# Shaping a minibinder for an IstB-like ATP binding protein

How can one small protein satisfy an exposed strand edge, which needs hydrogen-bond partners, while covering a neighbouring surface that mixes greasy and charged side chains? That is the problem posed by this site on an IstB-like ATP binding protein from Lachnospiraceae. Every structure and effect described here comes from computational prediction of the interface, not from measurement.

Target: MAMAKRYVENWEKVRQEHIGLLLWGNLGSGKTYMAAAIANALLEQEKKVLMTDFARISNISKFDAEEYVKSLDSYVLLIIDDLGAKQDSEFALQNIGNVINRRWTSGKPLIVTTNLDLANIKNVKEQELMFARVLDRILDMCRLIHMETAESKRVASGKHKHEILKEIFGKEEPSNGNG

Starting binder, 73 residues: SEYEGMTVTISKNKNFSLEYDFATGIATFTDKDGKTYEYKSIEEALSQAKKLSKKDRKNLLKDVDFFILLFFD

Modelled complex:
Amino acid sequence: MAMAKRYVENWEKVRQEHIGLLLWGNLGSGKTYMAAAIANALLEQEKKVLMTDFARISNISKFDAEEYVKSLDSYVLLIIDDLGAKQDSEFALQNIGNVINRRWTSGKPLIVTTNLDLANIKNVKEQELMFARVLDRILDMCRLIHMETAESKRVASGKHKHEILKEIFGKEEPSNGNG
Amino acid sequence: SEYEGMTVTISKNKNFSLEYDFATGIATFTDKDGKTYEYKSIEEALSQAKKLSKKDRKNLLKDVDFFILLFFD
Repeated sequence: MAMAKRYVENWEKVRQEHIGLLLWGNLGSGKTYMAAAIANALLEQEKKVLMTDFARISNISKFDAEEYVKSLDSYVLLIIDDLGAKQDSEFALQNIGNVINRRWTSGKPLIVTTNLDLANIKNVKEQELMFARVLDRILDMCRLIHMETAESKRVASGKHKHEILKEIFGKEEPSNGNG
Repeated sequence: SEYEGMTVTISKNKNFSLEYDFATGIATFTDKDGKTYEYKSIEEALSQAKKLSKKDRKNLLKDVDFFILLFFD
């Protein structure tokens, strides 16, 4: 939570420099909790913050979409949780695209959480070509933060130990563990 | 430490990226051709800045300052 606290403590500089966050990682890594902590702290300072989600934006009726999308401009921070939830229609993707494009143009901060695996962004973009433009804009305005559980880290450490022991007590494998 | 589960992209555009892994302390620079260079510190990774345009170098250093602001004080 120290990063969330520092983001809020430095809010004026974050706002001036347009610093968004894209939080990705496995379920239970604390992405949504961190985003909510930022939102709550800024709301306590009476900043105009909205936390919403991808599904809600996708479900706006076409008769309400223009007004809704424009209403988001007034928030000094916009948080969109669970990006990459299924898109049921071209209209749903258009709603998301319009929201992201307006944010990108305004330069106001955006925070996004996603369960999408962004380890290979190229693959993500190739799978969802219409989504690729939206993702590129998010990546332009957001610092990318990979969050993982302590369990994933402990497993990786154990694999490193096995590589060292193999090298000491056995022949080196043809492929190195790096790369 | 609280950050051990994090890898943070310090700076990125179409020409390069720089990221930092809190678990290992390794800074990884990726050039426009996708080639990666690993360094034991952010300071060492900044050796790559001399290969960048003046604009990209300025943006990289600004982004490093923000990374320090958000994570180290």

Each trial mutates the current lead, the best binder so far, and is compared with it.

## Trial 1

What does T7I do in the binder's first strand?

Prediction: The effect is negative. Both threonine and isoleucine hydrogen-bond to target H146 through the backbone. However, the pose shifts, and the binder loses E2's bond to target M1 and A23's contact with target K153. T7 stays.

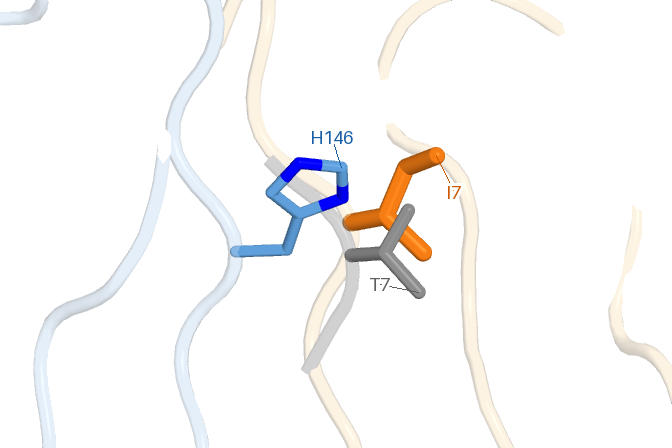
T7I beside target H146, with the old side chain gray, the new one orange and the target blue. Dashes in these pictures mark polar contacts in a single prediction; the text goes by what most predictions agree on, which may be fewer bonds.

## Trial 2

What follows from F66Y in the second helix, with F72Q in the tail?

Prediction: The pair stabilizes the complex and is carried forward. Binder F66 lies against target K13, E17 and I19. Tyrosine, with its added hydroxyl, hydrogen-bonds to E17 and trades K13 for target R143. Binder Q72 makes a backbone hydrogen bond to target R6, which F72 only grazes. The pose also shifts, and neither mutation can be credited alone.

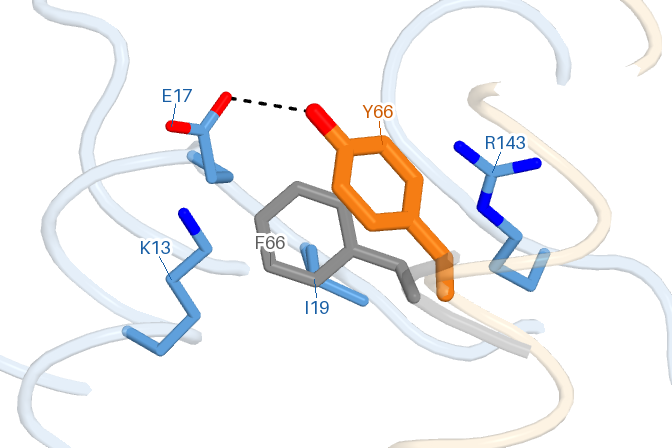
F66Y among target K13, E17, I19 and R143.

## Trial 3

How does G5M, just before the first strand, fare?

Prediction: A loss, so G5 stays. Methionine reaches target M3 and I145, but glycine's backbone bond to target E148 passes to binder E4, and binder E2 loses its bonds to target M1 and A2. The added bulk may push the loop out of place.

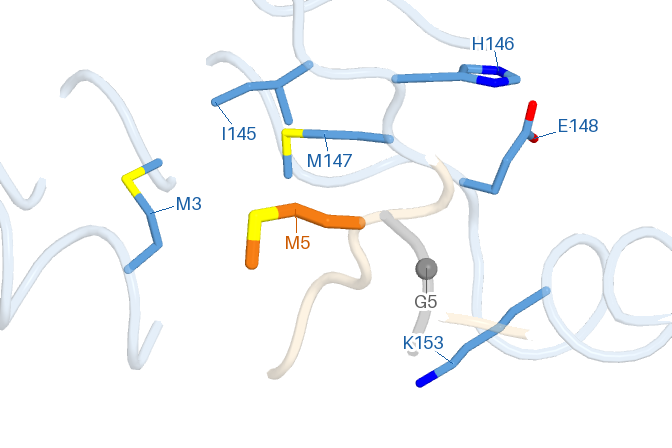
G5M near target M3, I145, E148 and K153.

## Trial 4

What happens with Y66M and L69G in the second helix?

Prediction: The complex is strongly destabilized, and the pair is dropped. In the current lead, Y66 contacts target E17, I19 and R143, while L69 rests on target N10 and K13. The variant cannot be placed reliably. Glycine removes a side chain and tends to loosen helices, though losing the aromatic ring may also matter.

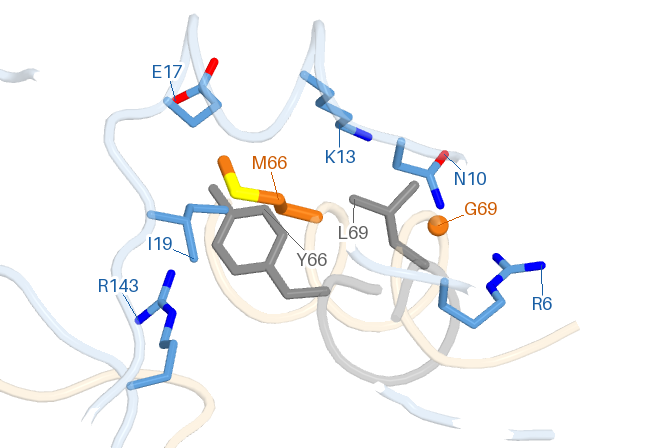
Y66M and L69G near target N10, K13, E17, I19 and R143.

## Trial 5

What about D21A in the second strand, with R57K in the second helix?

Prediction: The effect is positive, and both mutations join the current lead. Alanine gives up binder D21's salt bridge to target K153, and neither residue at position 57 makes lasting contact with the target. The contacts do not explain this gain.

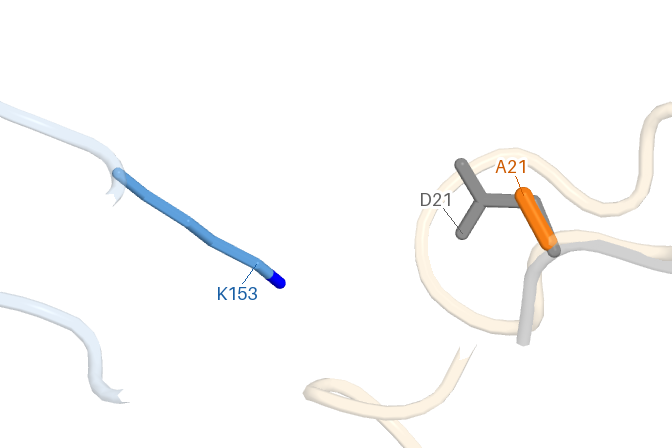
D21A beside target K153.

## Trial 6

How does T7I behave in this updated binder?

Prediction: It again destabilizes the complex and is discarded. The backbone bond to target H146 survives, so the cause is unclear. Threonine's smaller, polar side chain may suit this strand position better.

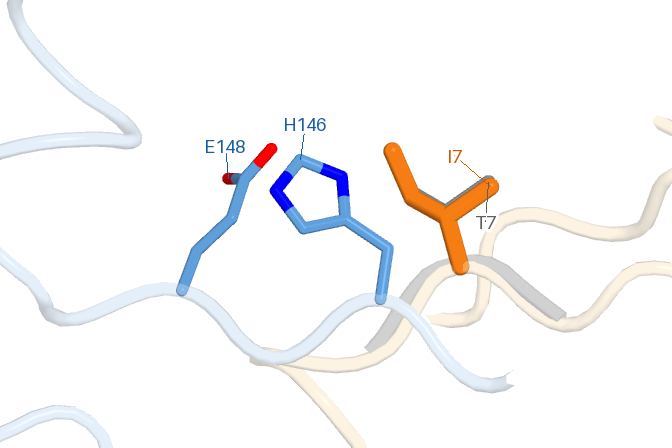
T7I near target H146 and E148.

## Trial 7

What comes of Y3W in the opening loop and L69Y in the second helix?

Prediction: A large loss, and neither is kept. Binder Y3 sits against target A2 and M3, and binder L69 against target N10 and K13. With the larger rings, no dependable arrangement emerges. Crowding at either position is plausible.

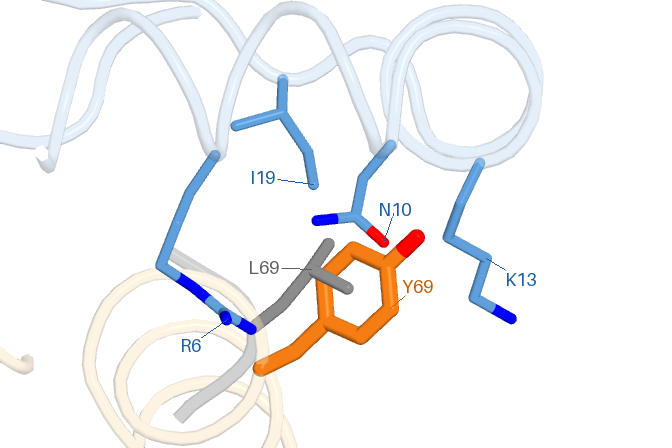
L69Y, overlaid on the earlier pose, near target R6, N10, K13 and I19.

## Trial 8

How do M6F in the first strand and Q72I in the tail affect the complex?

Prediction: They destabilize it greatly and are dropped. Binder M6 nestles against target M34, I145 and M147, and binder Q72 bonds to target R6. The variant's placement is uncertain. A rigid ring may fit less well than flexible methionine, but the tail mutation could contribute.

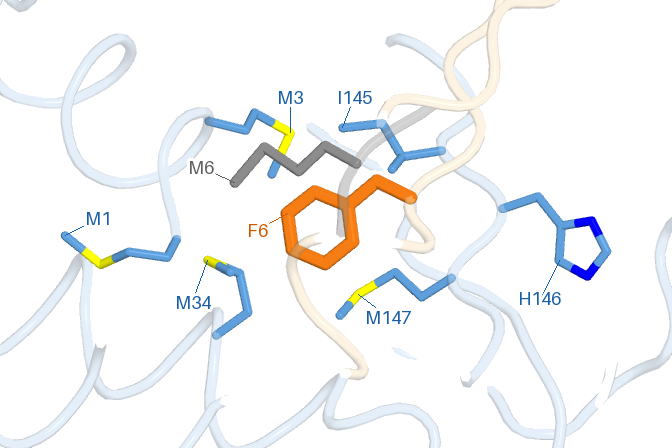
M6F near target M3, M34, I145 and M147.

## Trial 9

What if V8Y in the first strand accompanies D73S at the binder's end?

Prediction: The effect is strongly negative, leaving the current lead unchanged. Binder V8 contacts target I145, whereas D73 only brushes target R6. The variant has no convincing pose. Tyrosine may be too bulky for valine's place, although its effect is not isolated.

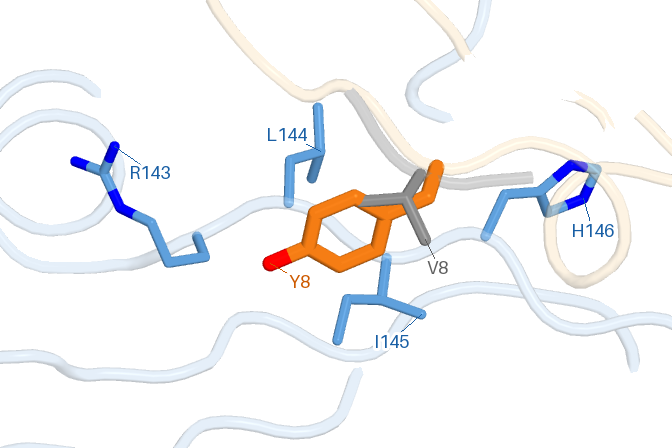
V8Y, overlaid on the earlier pose, beside target R143 through H146.

## Trial 10

What do A23V in a loop and L70K in the second helix produce?

Prediction: A large loss, so both are discarded. Binder A23 has no lasting target contact, but L70 leans on target Y7. No reliable complex is modelled afterwards. Placing lysine's charge at a nonpolar contact is a likely, though unproven, cause.

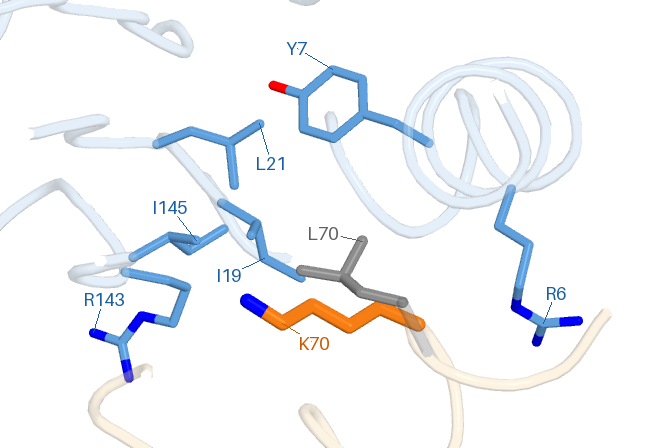
L70K, overlaid on the earlier pose, near target Y7, L21 and I145.

## Trial 11

What does K12N do at the end of the first strand?

Prediction: It strongly stabilizes the complex and enters the current lead. Lysine hardly reaches target I121, whereas asparagine rests against target R143. The strand pairing also slides by two residues: binder G5 now bonds to target A150 instead of E148, and binder T7 to target E148 instead of H146. Removing a positive charge near the target's arginine may favor this alignment.

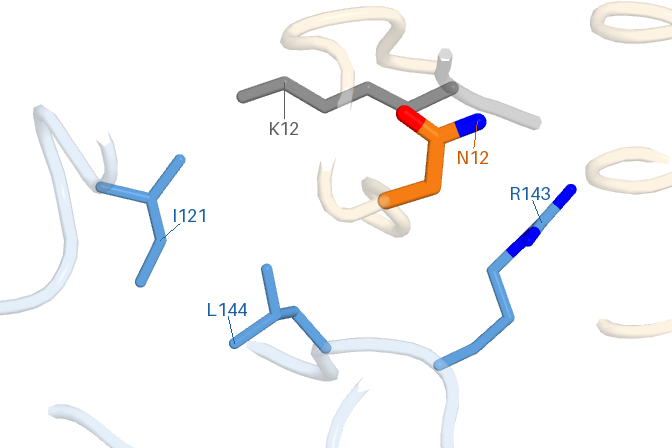
K12N near target I121, R143 and L144.

## Trial 12

How does Y3W fare alone?

Prediction: The effect is strongly negative, and Y3 stays. Tyrosine contacts target A2 and M147 and hydrogen-bonds to the backbone of target M3. Tryptophan touches A2 and M3 without that bond, and binder N13 loses its bonds to target K125 and D136. Tyrosine's size and hydroxyl may both matter.

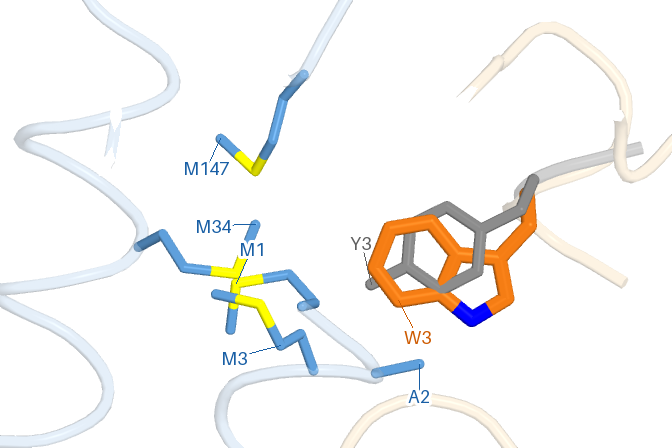
Y3W near target A2, M3 and M147.

## Trial 13

What results from combining G5D in the opening loop with T7I?

Prediction: A large loss, and neither is retained. Aspartate gains a salt bridge to target K153, but the pairing slips back: binder position 5 moves from target A150 to E148, and position 7 from target E148 to H146. The new charge pair apparently cannot compensate for that shift.

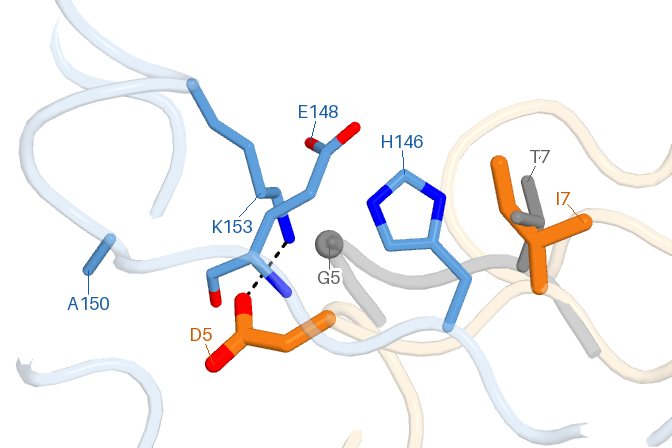
G5D and T7I near target H146, E148, A150 and K153, with the old binder overlaid on the new pose.

## Trial 14

What about E2P in the opening loop and Y66L in the second helix?

Prediction: The effect is about neutral, and the current lead stands. Proline gives up hydrogen bonds to target M1 and A2. Leucine keeps tyrosine's contact with target R143 but loses target I19 and L21. These lost contacts therefore seem dispensable here.

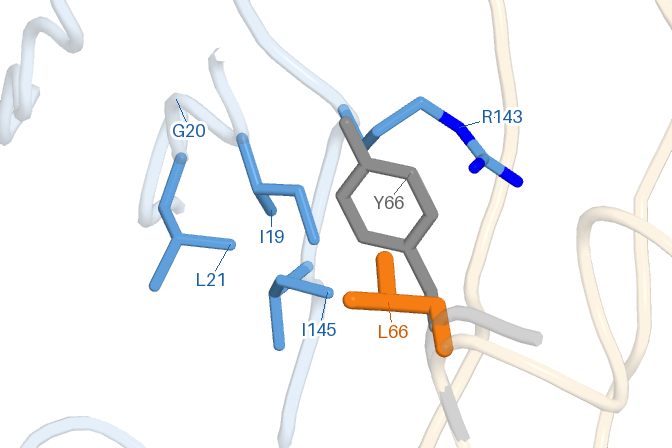
Y66L near target I19, L21 and R143.

## Trial 15

How do S11A in the first strand and F71L in the second helix perform?

Prediction: They sharply destabilize the complex and are dropped. Binder S11 pairs with target L144, while binder F71 covers target M3 and M147. The variant lacks a trustworthy pose. Since alanine can still make backbone bonds, the lost ring is a reasonable suspect, but neither mutation is tested alone.

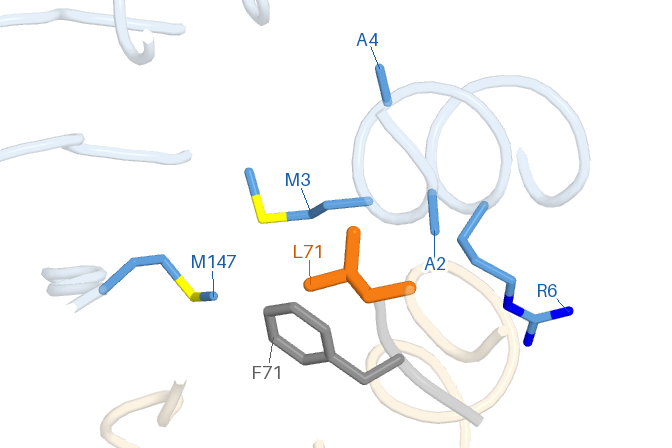
F71L, overlaid on the earlier pose, near target M3, R6 and M147.

## Trial 16

What follows from K62W and L70M in the second helix?

Prediction: A large loss, so neither is kept. Binder K62 lies along target R143, and binder L70 fits among target M3, Y7, L21 and I145. How the variant would dock is unresolved. Tryptophan may crowd the arginine, or methionine may fill leucine's place poorly.

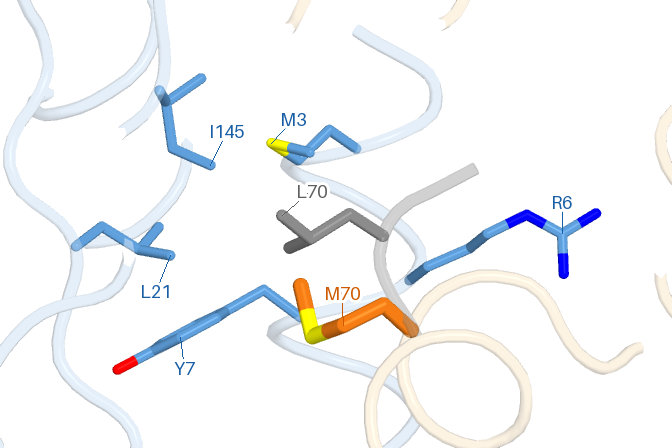
L70M among target M3, Y7, L21 and I145.

## The resulting design

The best design comes from trial 11 and carries K12N, D21A, R57K, F66Y and F72Q. It shows a large predicted gain over the start, with a confidently modelled interface.

Final binder: SEYEGMTVTISNNKNFSLEYAFATGIATFTDKDGKTYEYKSIEEALSQAKKLSKKDKKNLLKDVDYFILLFQD

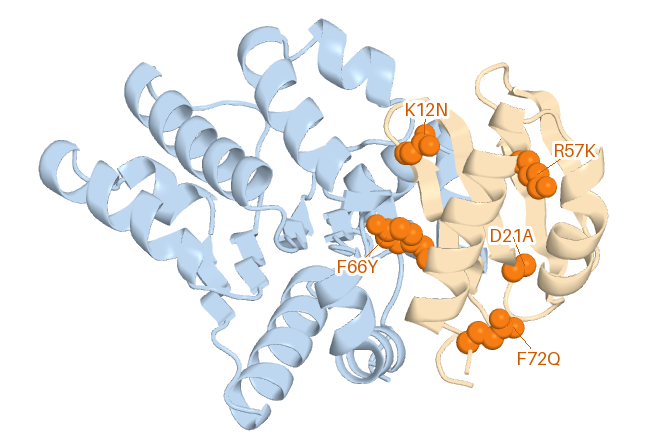
The whole final complex, with the target pale blue, the binder pale orange and the mutated side chains as orange spheres.

## What this target wants

The predictions favor a binder strand whose positions 5, 7, 9 and 11 pair with the backbone of target A150, E148, H146 and L144. Single mutations support tyrosine over tryptophan at binder position 3, glycine over methionine at 5, threonine over isoleucine at 7 and asparagine over lysine at 12.

They also favor closely fitting nonpolar side chains: binder M6, V8 and F71 around target M147, and binder L69 and L70 around target Y7. This evidence is less direct, because it comes from paired mutations. Polar contacts complete the modelled interface, with binder D63 meeting target R143, binder E19 meeting target K153, and binder N13 meeting target K125 and D136. Binder positions 2 and 66 appear more tolerant.

The predictions discourage larger rings at binder positions 3, 6, 8, 62 and 69, glycine at 69, lysine or methionine at 70, and a smaller side chain at 71, although only the warning at position 3 rests on an isolated mutation.